The starting design was a nanobody (VHH) that sat against its target, a thioredoxin domain-containing protein from Pseudomonadota, using all three CDR loops and part of its framework. Nothing was measured in a lab: the structures were predicted, and every effect was judged from the computed interface.

Target sequence: MKTVNDASFQSDVIDASQRNPVVVCFAAEWSHPSQSAVASLEQMESSYAGRATFVTMDFDENQHTADRYGVSVMPGFVVFANSQPRDGWSGVYADTIREKLDQVIPRSSNTPSDAGDRPQRR

Starting nanobody: QVQLQESGGGLVQAGGSLRLSCAASGYTSSINLTGWYRQAPGKEREFVAAIDTRGSAEYADSVKGRFTISRDNAKNTVYLQMNSLKPEDTAVYYCAAYTFKRGFSEYWGQGTQVTVSS

In silico complex, binder last:
Amino acid sequence: MKTVNDASFQSDVIDASQRNPVVVCFAAEWSHPSQSAVASLEQMESSYAGRATFVTMDFDENQHTADRYGVSVMPGFVVFANSQPRDGWSGVYADTIREKLDQVIPRSSNTPSDAGDRPQRR
Amino acid sequence: QVQLQESGGGLVQAGGSLRLSCAASGYTSSINLTGWYRQAPGKEREFVAAIDTRGSAEYADSVKGRFTISRDNAKNTVYLQMNSLKPEDTAVYYCAAYTFKRGFSEYWGQGTQVTVSS
């Protein structure tokens, strides 16, 4: 997983999300739950190859971006697609992370309808 | 909770300028980020610019150097100054506001038409 900082956020998250959704995970050395979340994303990464990009940001080193997106509880997540925020949450539960990703990340072409898993916000 | 109203769109000749306004009302202290997006007929909505509560701004490459986003906190209004307009800037321009602190929420205005004639 790529590490992103305040200086690279525009190119590595916002602009990159025009090609595929980008999942940003904020983590900190002092937060065991956030370290577990990073490990969970690393294990999931191949399942989303070609459909999403996972990145990490250090919370303590990137306070500007953390403040902008309301990240104060570790781990924190923000999802970008088409250069806009699509979702944000806190939590380390693998089921929650996968559920949120499946709501915002398109499936492969010719996949049956995603109605049951997609919120009606759009 | 939050309502957004865009204004300032219209018809302008290529090379001209327009200033769009996005007035926010309701619980505006919760807004973390305000942005402009545009959608041309038959295309997907695309990012134009965004500004945070500290005044830090981001721009799409296609508008850098021509468009400037700014905010007036006293009026709860965000502006998009559009200079050197081109026909490809023709679109409906939408204001969006995002809140993150107590969960994710997004709010959209109804849009304002910008038409740039050659």

Numbering runs sequentially along each chain and follows no antibody scheme. On one side, the binder's L33 lay against target R68 and Y69 in a helix, while binder D52 and R54 formed salt bridges with target R68 and D67, respectively. On the other, Y98, F100 and F104 of CDR3 gathered around target P85 in a strand, with framework Y37 and F47 against target Q84 and S83.

The first variant, N32Q+F104H, made the modelled interaction much weaker. N32 in CDR1 had only grazed target D67 and R68, whereas F104 had covered target P85, R86, D87 and R121. Afterwards the nanobody could not be placed reliably. Trading that phenyl ring for a more polar one seemed the likelier cause, though the two changes were not separated.

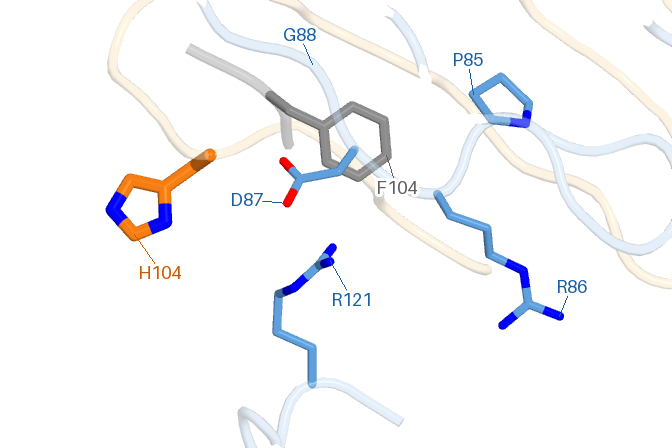
F104H overlaid on the parent pose near target P85, R86, D87 and R121, with the old side chain gray, the new one orange and target residues blue. Each close-up shows one of several predicted models, with close polar atoms joined by dashes; only those that persist from model to model count as bonds in the text.

D52R+Y98H was predicted to be severely damaging. In CDR2, D52 had paired with target R68, and in CDR3, Y98 had rested on target P85; the variant had no dependable pose. An arginine facing another arginine could repel it, and histidine offers a proline less hydrophobic surface, so either change could have been responsible.

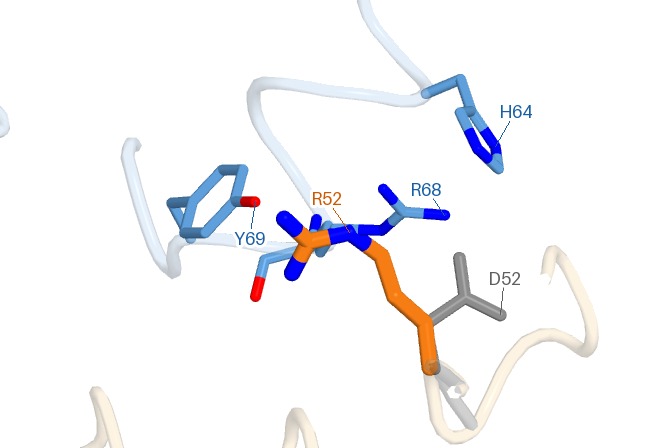
D52R laid onto the parent pose, beside target H64, R68 and Y69.

F104V underperformed in silico. Valine still touched target P85, R86 and D87 but no longer reached R121. The pose also shifted: binder E58 moved from target Q10 to R68, and binder Y98 gained a hydrogen bond to target Q84. A smaller hydrophobic side chain apparently did only part of the ring's job.

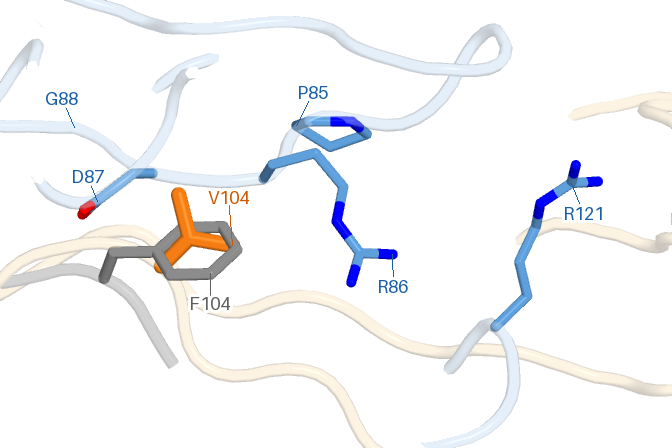
F104V with target P85, R86, D87 and R121.

For F104N, the predicted effect was strongly negative. Where phenylalanine had lain along the target strand, asparagine left no trustworthy arrangement to inspect. Since valine had done less harm, the position seemed to depend on hydrophobic character as well as size.

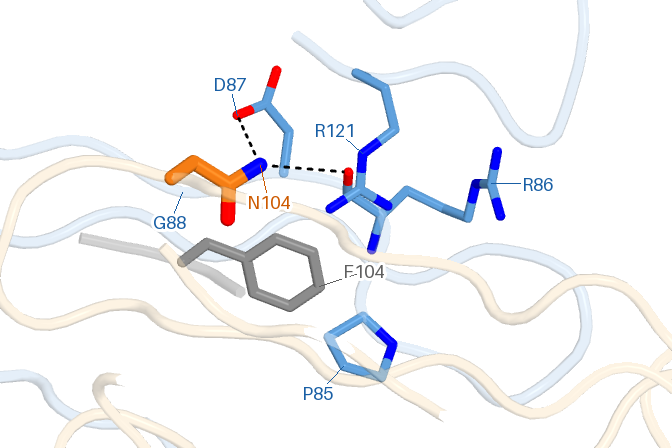
F104N beside target P85 through G88 and R121.

E58T+E106S outperformed the starting design in silico and became the parent sequence. E58 in CDR2 had leaned on target Q10, and E106 in CDR3 had formed a salt bridge with target R121. Now T58 only brushed target Q10 and R68, and S106 only brushed target Q120. These lighter contacts did not explain the gain, although glutamates can be costly to strip of water at an interface.

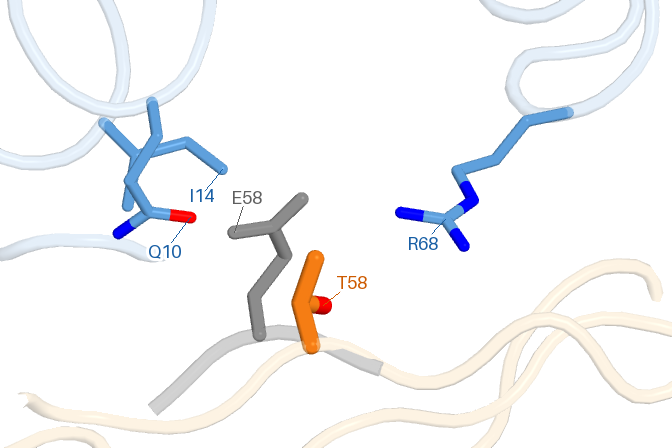
E58T near target Q10, I14 and R68.

With L33E+F100W, the modelled interaction became far weaker. L33 in CDR1 had nestled against target R68 and Y69, while F100 had spanned target Y69 and P85, and no convincing complex remained. Glutamate may have put a charge where nonpolar packing was needed, despite the nearby arginine, or tryptophan may have been too bulky.

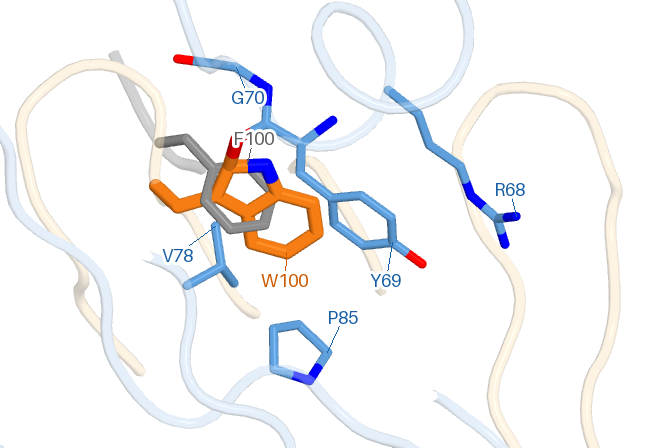
F100W among target R68, Y69, G70, V78 and P85.

Y98I alone was predicted to be highly damaging. The tyrosine had lain against target P85, and with isoleucine the binder found no reliable placement. Aromatic faces stack well on proline rings, which suggested that a branched aliphatic side chain had the wrong shape here, however hydrophobic it was.

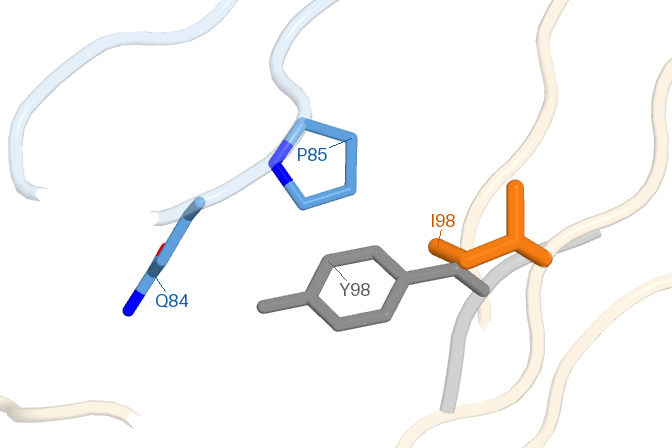
Y98I next to target Q84 and P85.

L33F+R54S underperformed by a wide margin in silico. In the parent sequence, L33 contacted target R68 and Y69, and R54 in CDR2 paired with target D67; the variant's contacts were too uncertain to read. Crowding by the larger ring and loss of the salt bridge were both plausible causes.

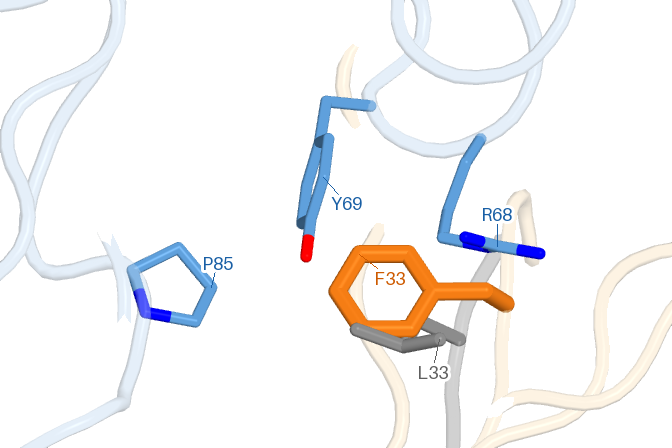
L33F with target R68, Y69 and P85.

The predicted effect of R102S+S106E, both in CDR3, was negative. Position 102 had no persistent target contact with either side chain. At 106, the restored glutamate replaced a glancing contact with target Q120 by a salt bridge to target R86. A new salt bridge therefore did not guarantee an improvement. The result fitted a preference against glutamate there, but removing R102 could also have mattered.

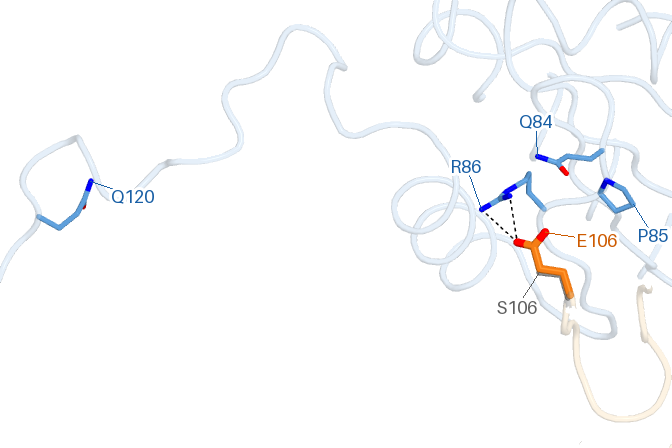
S106E near target Q84, P85, R86 and Q120.

G55S was predicted to be tolerated, with essentially no difference, and was not carried forward. Neither glycine nor serine at this CDR2 position consistently met the target, so the loop seemed to have room for a small side chain.

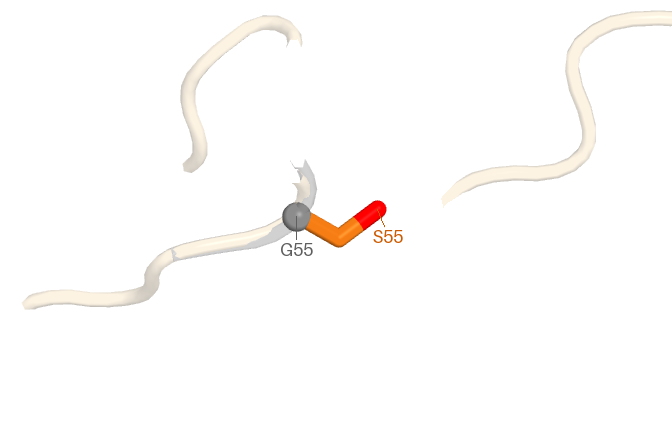
G55S, with no target residue close enough to be drawn.

T58E+Y98K sharply weakened the modelled interaction. T58 had lightly touched target Q10 and R68, and Y98 had covered target P85, but the variant could not be positioned with confidence. It brought back a glutamate removed earlier and put a flexible, charged chain in place of a ring. Given Y98I, losing the ring might have been enough.

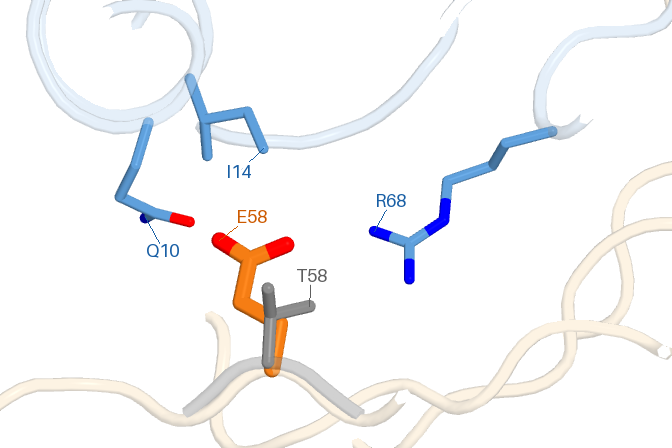
T58E superimposed on the parent pose, near target Q10, I14 and R68.

S56T+Y98F was predicted to be advantageous, and both changes entered the parent sequence. In CDR2, T56 kept the backbone hydrogen bond to target R68 and exchanged serine's hydrogen bond to target H64 for a packing contact. F98 stayed on target P85, and binder R54 gained packing against target D67. Both changes made the surface less polar while largely preserving its shape, which may have suited the site, but neither could be credited alone.

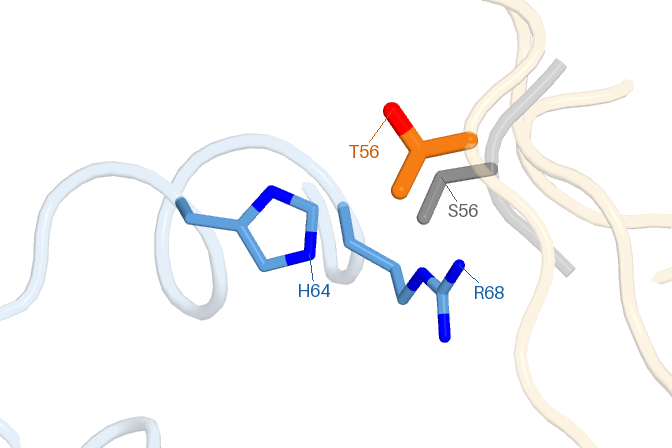
S56T beside target H64 and R68.

F100Y made the modelled interaction weaker. Phenylalanine had touched both target Y69 and P85, whereas tyrosine touched Y69 and G70, and binder R54 lost its packing against target D67. The added hydroxyl seemed to steer the ring away from the proline, so that it no longer linked helix and strand.

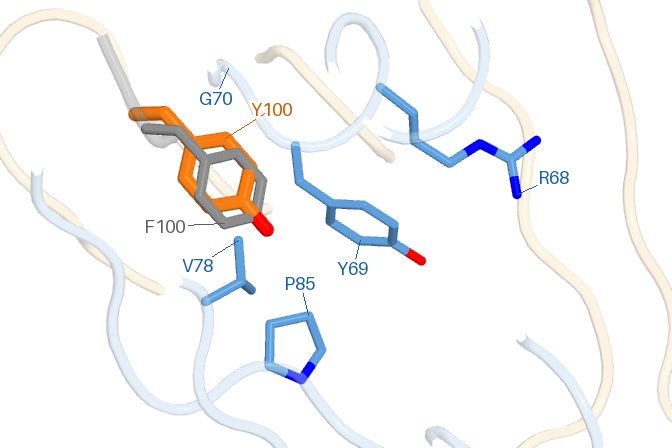
F100Y with target Y69, G70 and P85.

F98I+F104E had a large negative predicted effect. Both rings had contacted target P85, with F104 extending over target R86 and D87, and without them no credible pose emerged. This agreed with the earlier single changes at these positions. Glutamate might additionally have been repelled by target D87.

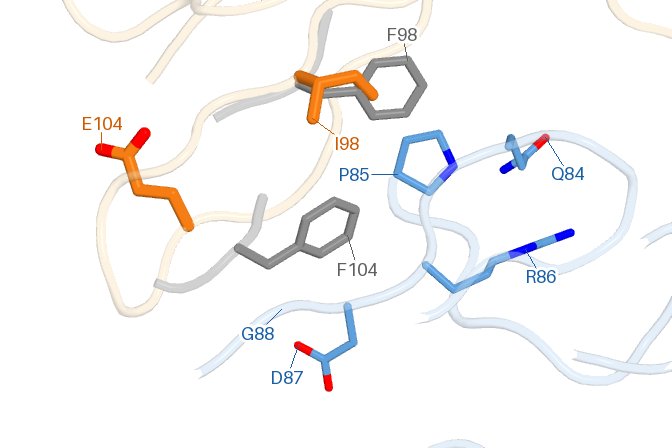
F98I+F104E laid onto the parent pose, along target Q84 through G88.

N32D outperformed the parent sequence in silico and was kept. This CDR1 residue only skimmed target R68 both before and after, while framework F47 gained contacts with target Q10 and I14. Longer-range attraction to the arginine, or a small adjustment in how the nanobody sat, might have helped; the residue's own contacts did not account for the improvement.

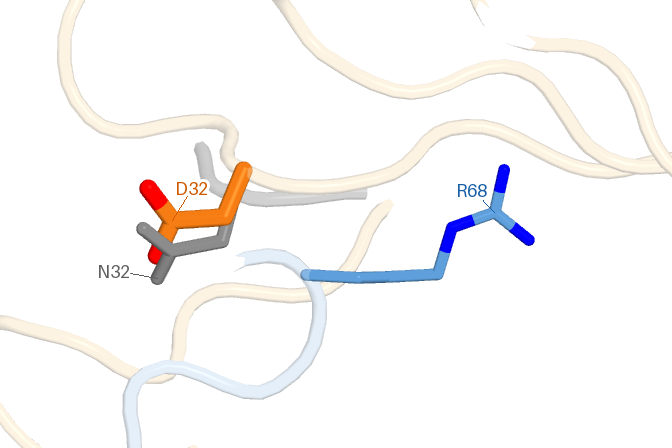
N32D near target R68.

Y59R+F98L was predicted to be very damaging. Y59 in CDR2 had made only marginal contact with target Q10, whereas F98 had sat on target P85, and the variant's placement was unreliable. Leucine may have shared isoleucine's difficulty in replacing a flat ring, though the new arginine could not be ruled out.

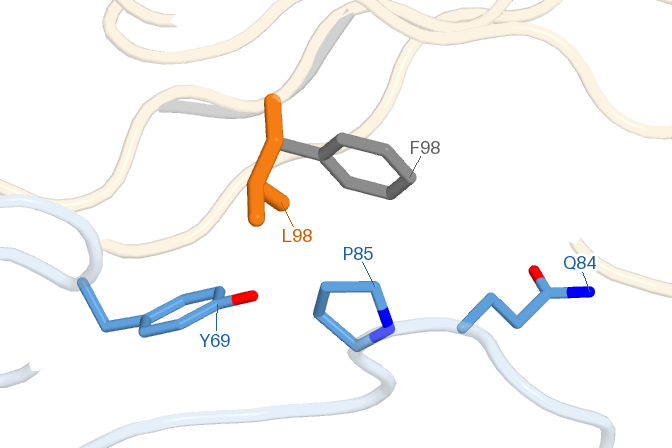
F98L overlaid on the parent pose, with target Y69, Q84 and P85.

With T58D+F98Y, the modelled interaction got much weaker. The hydrogen bond from T58 to target R68 became a salt bridge, and the ring at 98 remained on target P85, so the contacts offered no obvious reason. Tyrosine had served in earlier parent sequences, which cast some suspicion on the aspartate: with binder D52 already paired to that arginine, another carboxylate may have cost more than it returned. The pairing left this unresolved.

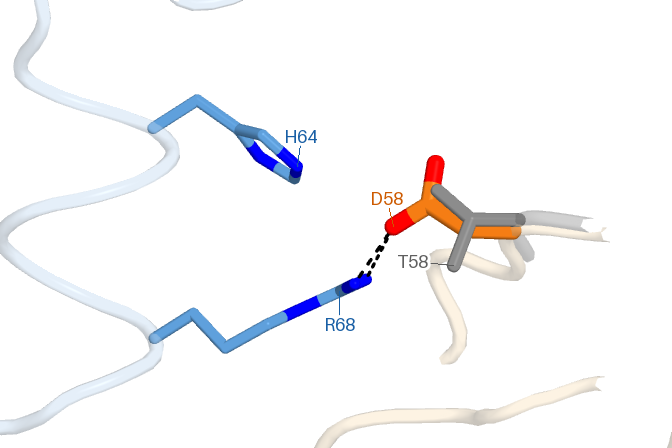
T58D beside target H64 and R68.

S105K left the modelled interaction about the same and was not adopted. This CDR3 position made no lasting target contact as either serine or lysine, which probably explained why it accepted a long, charged side chain right beside F104.

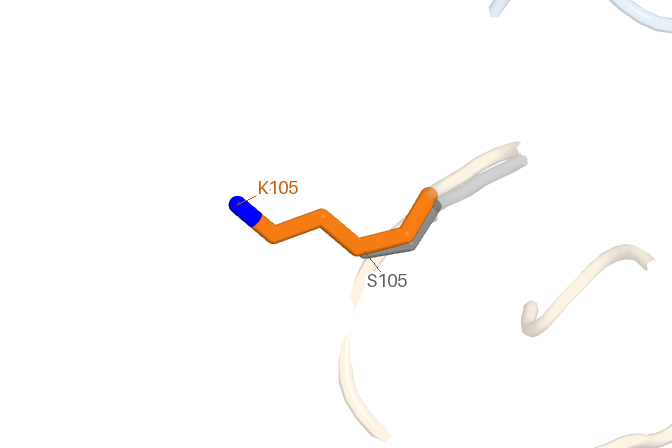
S105K, with no target residue near enough to appear.

The best design overall was N32D+S56T+E58T+Y98F+E106S. It far outperformed the starting nanobody in silico, and its interface was predicted with confidence.

Final nanobody: QVQLQESGGGLVQAGGSLRLSCAASGYTSSIDLTGWYRQAPGKEREFVAAIDTRGTATYADSVKGRFTISRDNAKNTVYLQMNSLKPEDTAVYYCAAFTFKRGFSSYWGQGTQVTVSS

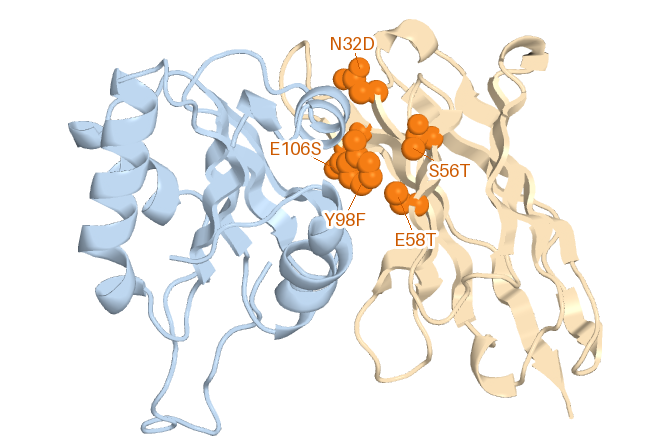
The whole final complex, with the target pale blue, the binder pale orange and the side chains that differ from the start as orange spheres.

Taken together, the predictions favored a binder that surrounded target P85 with aromatic rings, best supplied by phenylalanines at 98, 100 and 104. Position 98 also accommodated tyrosine, but every variant with an aliphatic residue, histidine or lysine there fared much worse. F100 linked target P85 to Y69 and did better without a hydroxyl, while position 104 appeared to need both bulk and hydrophobicity to cover the strand. Framework aromatics completed the surface, with Y37 and W108 on target Q84 and F47 on target Q10 and I14.

Around target R68, the predictions favored leucine at binder position 33 for packing, aspartate at 52 for the salt bridge, threonines at 56 and 58 for hydrogen bonds and a peripheral aspartate at 32, with binder R54 paired to target D67. Apart from position 32, those preferences rested on contacts and paired changes, so they were less certain. Binder positions 55 and 105 tolerated the changes tried. The predictions argued against shrinking the CDR3 rings or making them more polar and, more tentatively, against a positive charge at 52 or an acidic side chain at 58 or 106, even where that acid could form a salt bridge.